# Reshaping a minibinder's interface with KorC

The starting design is a 66-residue minibinder whose second strand pairs edge to edge with a strand of its target, the 2-oxoglutarate synthase subunit KorC from Methanothermobacter marburgensis. The binder's second helix lies against a neighboring target loop. All structures and outcomes here are computer predictions, not measurements.

Target sequence: MRKEIRIAGFGGQGVILAGIVLGKAASLYDGLYAVQTQSYGPEARGGASRAEVVISDEEIDYPKVQSPDILVAMSHQALLTYMDDLKAGGTLIVDPDMVIENEIQDFVEERNISYFRAPATRTAEEKVGITIVANMVMIGALTEATGVVSVRAAEEAIKNSVPPGTEEKNIMAFQAGRELIMEGQK

Starting binder: NSGLSLEEQIELKMKQHEPELHDPDATVEIELENPETGKGATFFFFRPSPEYVRKLLHEALELLRQ

Co-folded model of the target and the binder:
């Protein structure tokens, strides 16, 4: 089993940490294999920066995300840039406050996409009081929606990866993200 | 690492990260850049070993040569 995950959003902040949390959760706490890649080049990539994570139950022999099983889009630019790469039958998670949802309705139906709405920026502000942890809200949503890593593994990886002194707030954000998926559309 | 081939960069990075490559709890961050195109990538390896990381870096060279 191999899962290709792309997390993309405006600003670039926190997408690298989100990938590290997934990679550590998979590799250190769930007994899987993971690698994360962030590519750049002479062409501009700032408007749609991304973290790409491969998770497998076997040693990884190819580290590139080719056609994601899971796409998390935290901005409209990221959604438009990457949606066509998402595998048919895959999972799409968006922040509905950051995208124009009507433009993706046909795509979701035609490709049999599992579509989830996670208003991560608003949830980070309302539940934790700071928007910088929106990435951990999305990790909570992703974990609950897909089970690509266990909840326990994700929590351990967050504690091991976030800046000292911020563990509690990042865990609060993660759990709030899980609640968004369990409760449906908020 | 200006002027080094991608293969030379891999061996330099393996030497630079030697202690962490033997620590299965480490996360190892390695950046490579193709000096001819300016194309680069940063890789994060989890539960590393020298053989595993070297193998993946060589497989990843395709990303930097396209």
């Amino acid at each position: 089993m191999r899962k290709e995950i792309r997390i993309a959003g405006f600003g670039g902040q926190g997408v690298i940490l989100a990938g590290i949390v997934l990679g550590k959760a998979a590799s250190l706490y769930d007994g899987l294999y993971a690698v994360q890649t962030q590519s750049y080049g002479p062409e501009a990539r700032g408007g749609a920066s991304r973290a790409e994570v491969v998770i497998s139950d076997e040693e990884i022999d190819y580290p590139k995300v080719q056609s994601p099983d899971i796409l998390v889009a935290m901005s409209h630019q990221a959604l438009l840039t990457y949606m066509d790469d998402l595998k048919a039958g895959g999972t799409l998670i968006v922040d509905p406050d950051m995208v124009i949802e009507n433009e993706i309705q046909d795509f979701v139906e035609e490709r049999n996409i599992s579509y989830f709405r996670a208003p991560a920026t608003r949830t980070a502000e309302e539940k934790v009081g700071i928007t910088i942890v929106a990435n951990m809200v999305m990790i909570g949503a992703l974990t609950e929606a897909t089970g690509v890593v266990s909840v326990r593994a994700a929590e351990e990886a967050i504690k091991n990866s976030v800046p000292p002194g911020t563990e509690e707030k990042n865990i609060m954000a993660f759990q709030a993200g899980r609640e968004l998926i369990m409760e449906g559309q908020k | 690492n200006s002027g080094l081939s991608l293969e030379e960069q891999i061996e330099l990075k393996m030497k630079q990260h030697e202690p962490e490559l033997h620590d299965p709890d480490a996360t190892v961050e390695i950046e490579l850049e193709n000096p001819e195109t300016g194309k680069g990538a940063t890789f994060f390896f989890f539960r590393p070993s020298p053989e595993y990381v070297r193998k993946l870096l060589h497989e990843a060279l395709e990303l930097l040569r396209q």

Each round alters the template, meaning the best design so far. Replacements are always in the binder, and three-letter names denote target residues unless marked otherwise.

## Round 1

Threonine 27 goes to lysine, glycine 40 to tryptophan, alanine 41 to leucine and phenylalanine 43 to lysine. The originals respectively graze Lys24, pair with Tyr40's backbone, touch Ser39 and rest on Thr37.

The modelled interaction gets far weaker. No reliable bound structure emerges, so contacts cannot identify the cause.

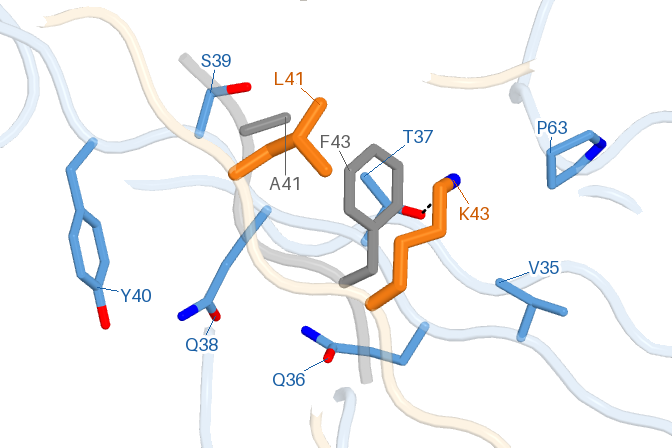
Phenylalanine 43 to lysine and alanine 41 to leucine near Thr37 and Ser39, with old side chains gray, new ones orange and target residues blue. Dashes in these pictures mark polar contacts in a single prediction; the discussion ignores those that don't recur across predictions.

## Round 2

This round changes proline 24 to methionine, threonine 37 to isoleucine, phenylalanine 44 to tyrosine and leucine 56 to threonine. The first two are peripheral; the phenylalanine contacts Ile16, Ile20 and Gln36, and the leucine Ile60, Asp61 and Pro63.

The set is computed to be unfavorable. The tyrosine leaves Ile16 and Ile20, while threonine 56 hydrogen-bonds to Ile60's backbone but packs less. Lost hydrophobic contact may be the cost.

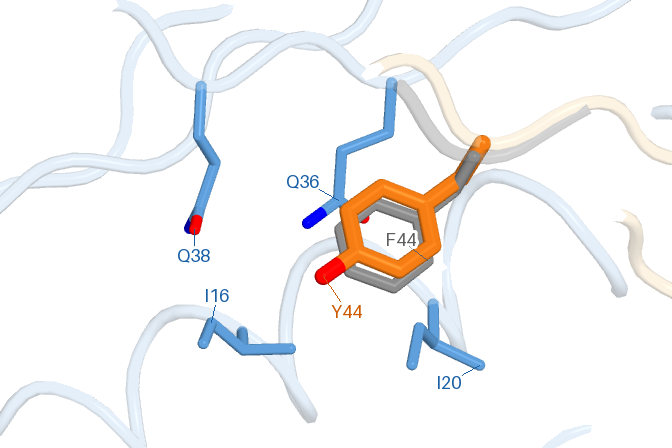
Phenylalanine 44 to tyrosine, beside Ile16, Ile20 and Gln36.

## Round 3

Threonine 42, backbone-paired with Gln38, goes to isoleucine, as does leucine 63, which leans on Lys64.

The modelled interaction gets slightly stronger, and both replacements enter the template. Unchanged contacts leave the gain unexplained, though isoleucine generally suits strands.

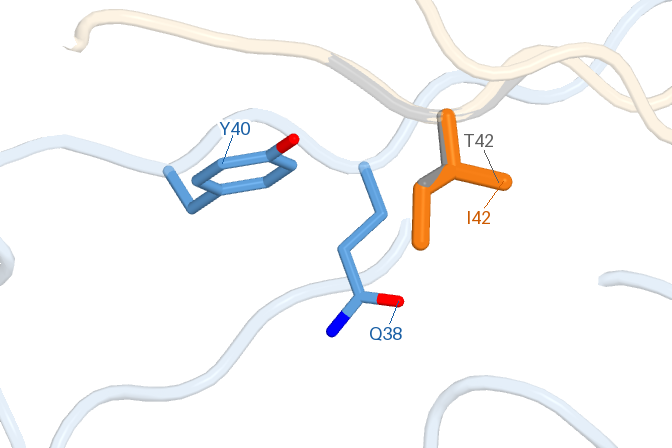
Threonine 42 to isoleucine, near Gln38 and Tyr40.

## Round 4

Phenylalanine 44, against Ile16 and Ile20, changes to serine, and tyrosine 52, against Glu59, to methionine.

A weaker modelled interaction results. Serine keeps only the backbone bond to Gln36, and methionine finds no lasting partner, suggesting too little packing remains.

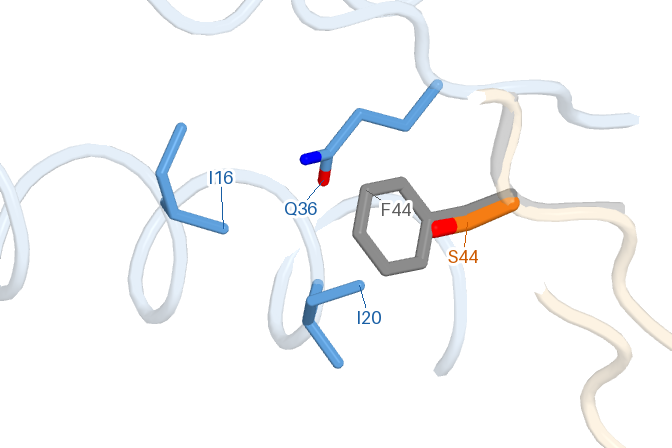
Phenylalanine 44 to serine, beside Ile16, Ile20 and Gln36.

## Round 5

Phenylalanine 44 goes to histidine and leucine 56 to tryptophan, altering the residues that cover Ile20 and Pro63.

The pair is computed to be strongly unfavorable. Histidine keeps Ile20 and hydrogen-bonds to Gln36 but loses Ile16. Tryptophan trades Asp61 for Val35 and may be too bulky here.

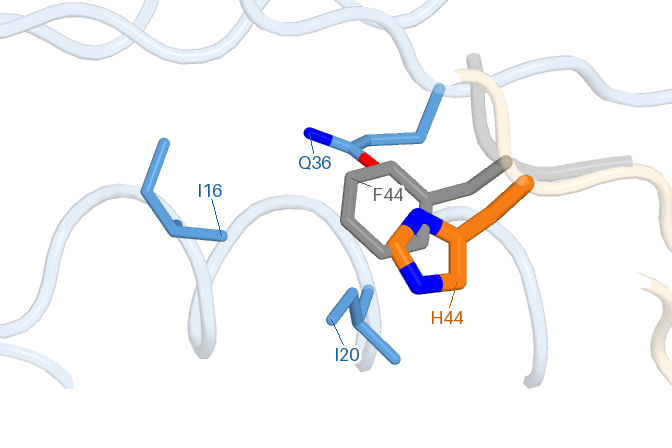
Phenylalanine 44 to histidine, beside Ile16, Ile20 and Gln36.

## Round 6

The replacements are glutamate 33 to tyrosine, glycine 40 to leucine and glutamate 59 to leucine. The first two originals adjoin Tyr40; the third skims Asp61 through Pro63.

The modelled interaction weakens. The leucines reach Tyr40 and Asp61, but binder Glu31 loses Tyr40, perhaps crowded out by leucine 40.

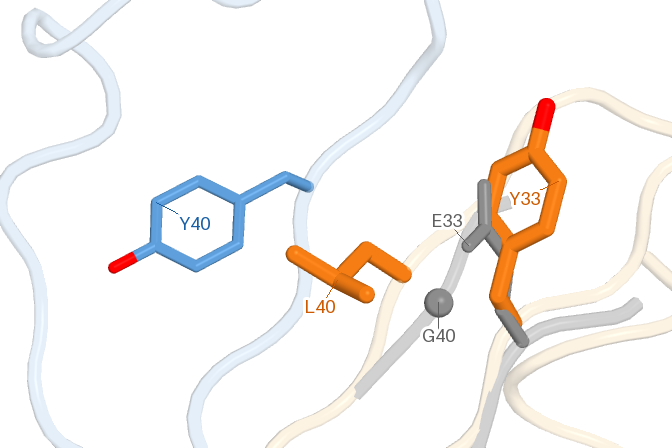
Glycine 40 to leucine and glutamate 33 to tyrosine, around Tyr40.

## Round 7

Phenylalanine 43 goes to tyrosine, phenylalanine 44 to threonine and lysine 55 to arginine. The first ring rests on Thr37, the second on Ile16, Ile20 and Gln36, and the lysine hardly reaches Asp61.

The modelled interaction gets stronger, and all three carry forward. Tyrosine adds Pro63, threonine keeps Ile20 while hydrogen-bonding to Gln36, and arginine forms a salt bridge with Glu59. Since histidine 44 makes similar contacts in round 5, the gain may owe more to the other two replacements.

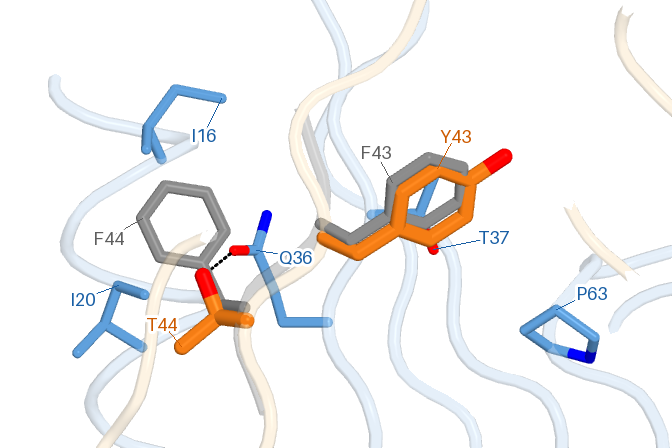
Phenylalanine 44 to threonine and phenylalanine 43 to tyrosine, with Ile20, Gln36, Thr37 and Pro63.

## Round 8

Alanine 41, touching Ser39, changes to serine, and tyrosine 52, touching Glu59 and Ile60, to histidine.

Predicted binding holds about level, so the template stays. New hydrogen bonds to Ser39 and Ile60's backbone may merely offset two lost elsewhere.

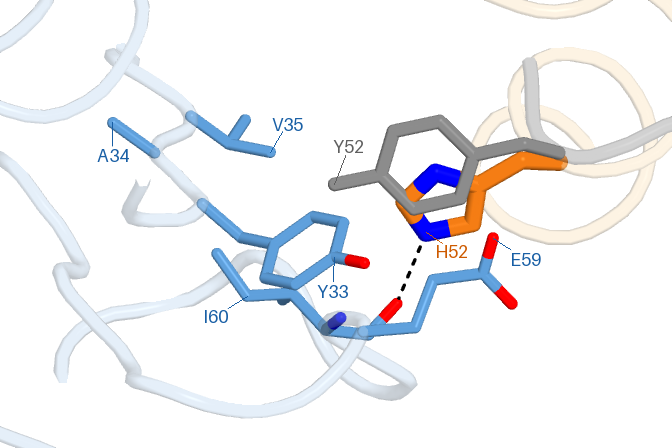
Tyrosine 52 to histidine, beside Glu59 and Ile60.

## Round 9

Threonine 27 goes to valine, glutamate 31 to aspartate, tyrosine 52 to arginine and glutamate 59 to lysine. In order, the originals graze Lys24, hydrogen-bond to Tyr40, rest on Glu59 and Ile60, and skim Asp61 through Pro63.

Computed to be favorable, this set becomes the template. Valine packs against Lys24, aspartate retains Tyr40, arginine pairs with Glu59, and lysine lies along Tyr62 and Pro63. Positive charge plausibly suits this acidic loop, though no replacement is tested alone.

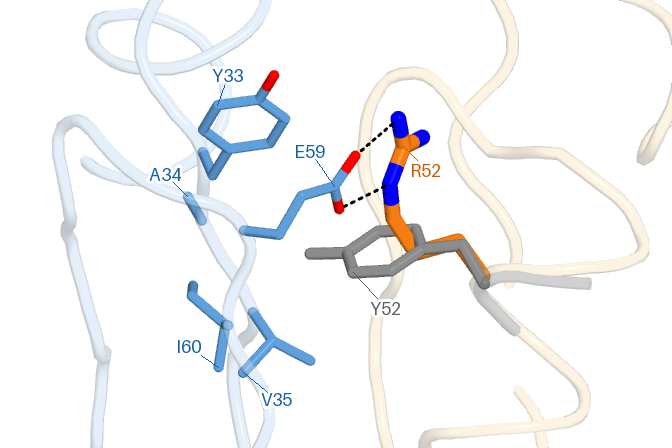
Tyrosine 52 to arginine, beside Glu59 and Ile60.

## Round 10

Aspartate 31, bonded to Tyr40, returns to glutamate, and lysine 59, on Tyr62 and Pro63, goes to glutamine.

The modelled interaction gets weaker. Glutamate still holds Tyr40, but glutamine scarcely meets the loop and binder Arg52 loses its salt bridge, which tentatively implicates the helix.

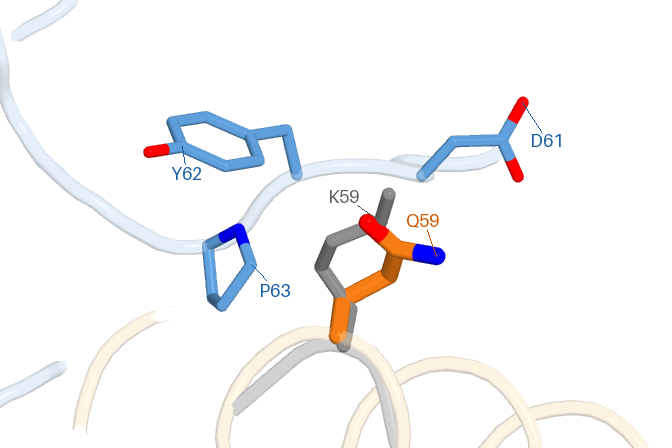
Lysine 59 to glutamine, near Asp61, Tyr62 and Pro63.

## Round 11

Leucine 32 changes to phenylalanine, glutamate 33 to valine and leucine 56 to asparagine. The first brushes Tyr40, the second hydrogen-bonds to it, and the third nestles among Ile60, Asp61 and Pro63.

The modelled interaction weakens sharply. Valine cannot keep the Tyr40 bond, and asparagine offers only a hydrogen bond to Ile60's backbone, probably a poor exchange for leucine's packing.

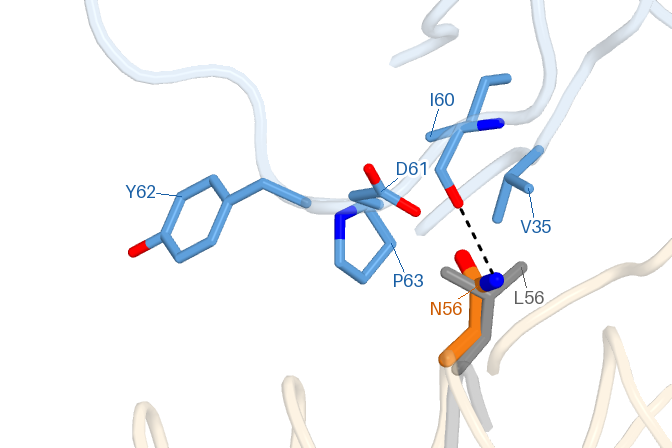
Leucine 56 to asparagine, among Ile60, Asp61 and Pro63.

## Round 12

Lysine 39 goes to arginine, phenylalanine 46 to aspartate, arginine 47 to asparagine and lysine 59 to isoleucine. The phenylalanine sits between the target's helix (Ile20, Gly23, Lys24, Ser27) and strand (Ala34 through Gln36). Arginine 47 touches Ser27 and Leu28, lysine 39 Glu43, and lysine 59 Tyr62 and Pro63.

Together they are computed to be highly unfavorable. Arginine 39 gains a salt bridge to Glu43, but asparagine makes little contact, and aspartate abandons Ile20 and the strand. Removing the ring is the likeliest cause.

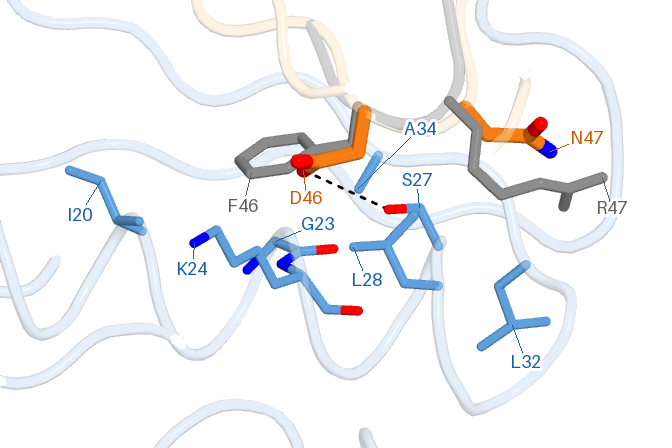
Phenylalanine 46 to aspartate and arginine 47 to asparagine, near Ile20, Lys24, Ser27 and Leu28.

## Round 13

Here leucine 32 goes to isoleucine, lysine 39 to threonine, phenylalanine 46 to arginine and arginine 55 to lysine. The originals meet Tyr40 (faintly), Glu43, the helix–strand groove and Glu59, respectively.

A much weaker modelled interaction follows. Arginine 46 hydrogen-bonds to Ala34 and Gln36 but loses Ile20 and Val35, and position 55 loses its salt bridge. Polar bonds seem unable to substitute for the ring.

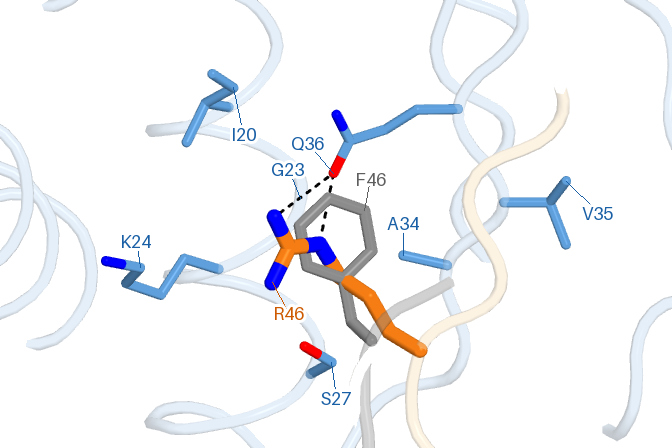
Phenylalanine 46 to arginine, among Ile20, Lys24, Ala34 and Gln36.

## Round 14

Alanine 41 changes to threonine, arginine 55 to histidine and isoleucine 63 to tyrosine. Beforehand, alanine skims the target strand, arginine pairs with Glu59, and isoleucine covers Tyr62 through Lys64.

The computed effect is roughly neutral, leaving the template in place. The new residues hydrogen-bond to Ser39, Asp61 and Glu43 respectively, perhaps balancing the contacts surrendered.

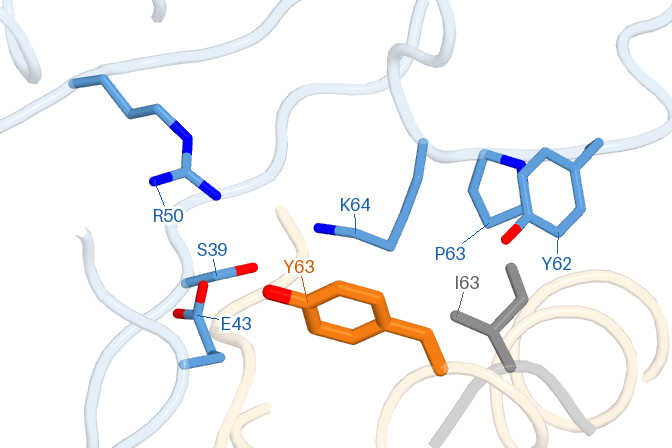
Isoleucine 63 to tyrosine, near Ser39, Glu43 and Lys64.

## Round 15

Glycine 40, paired with Tyr40, goes to methionine. Tyrosine 43, on Thr37 and Pro63, and arginine 47, on Ser27 and Leu28, both go to leucine.

This combination is computed to be unfavorable. The leucines keep those partners, but methionine settles against Tyr40, and binder Asp31 and Glu33 lose their bonds to it. As in round 6, a side chain at position 40 appears to intrude.

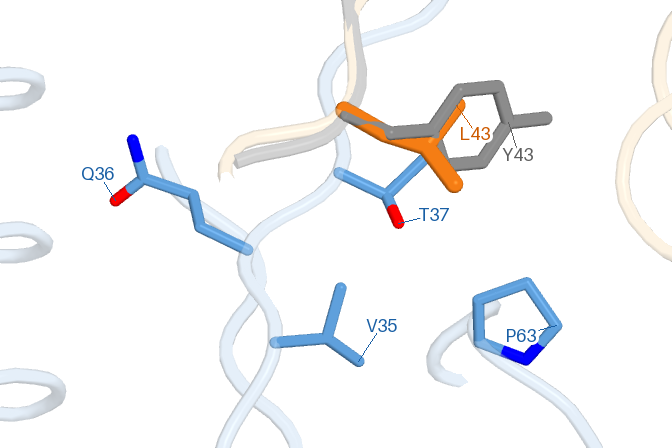
Tyrosine 43 to leucine, beside Thr37 and Pro63.

## Round 16

Alanine 41 goes to aspartate, phenylalanine 45 to leucine and leucine 56 to tryptophan. The alanine lies near Ser39, the phenylalanine on Val35, and the leucine on Ile60, Asp61 and Pro63.

The modelled interaction becomes far weaker, despite aspartate's salt bridge to Lys64. Tryptophan touches only Val35 and Pro63, and binder Thr44 and Phe46 lose Ile20, suggesting that its bulk shifts the binder.

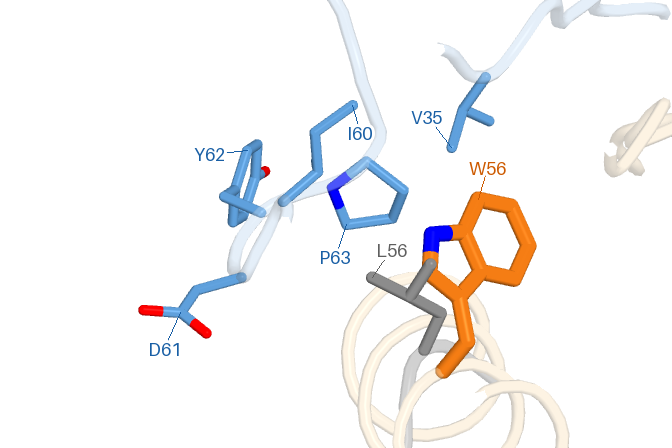
Leucine 56 to tryptophan, near Val35, Ile60 and Pro63.

## Round 17

Tyrosine 43, on Thr37 and Pro63, changes to serine, and phenylalanine 46, in the groove, to histidine.

The result is computed to be very unfavorable. There is no dependable structure to inspect, though lost packing is a reasonable guess.

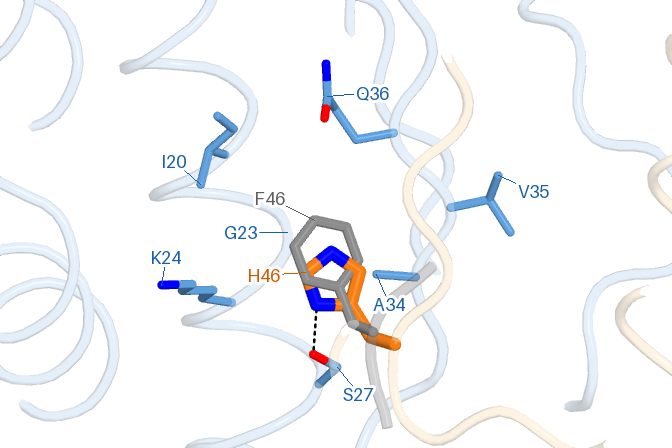
Phenylalanine 46 to histidine, with Ile20, Lys24 and Val35.

## What the predictions favor

The best design is the round 9 template, combining the replacements of rounds 3, 7 and 9. Its modelled interaction is far stronger than the starting design's, and its interface is confidently predicted.

Final binder: NSGLSLEEQIELKMKQHEPELHDPDAVVEIDLENPETGKGAIYTFFRPSPERVRRLLHKALEILRQ

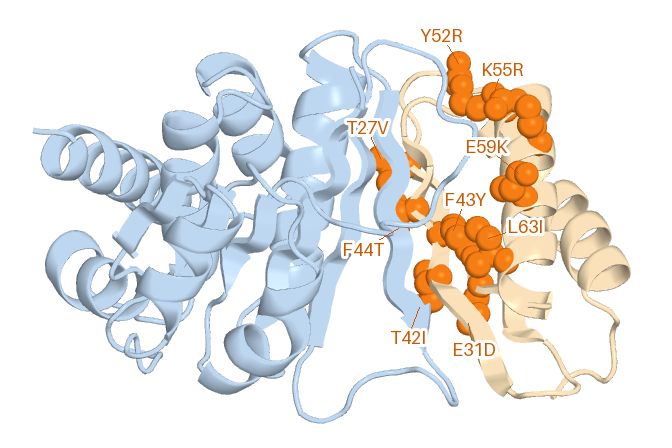
The final complex, with the target pale blue, the binder pale orange and side chains differing from the start as orange spheres.

The predictions favor a binder strand whose positions 40, 42 and 44 pair with the backbones of Tyr40, Gln38 and Gln36. Two hydrophobic binder residues appear to anchor the interface: Phe46 in the groove and Leu56 against the loop. Every variant replacing either fares worse, though always alongside other changes.

Around these, the models favor binder Tyr43 reaching Pro63, Thr44 touching Ile20, and acidic residues at 31 and 33 bonding to Tyr40, with glycine at 40 leaving them room. On the binder's helix, they favor arginines at 52 and 55 facing Glu59, and lysine at 59 along Tyr62 and Pro63. They argue against charged or polar residues at 46, polar or oversized ones at 56, and bulk at 40.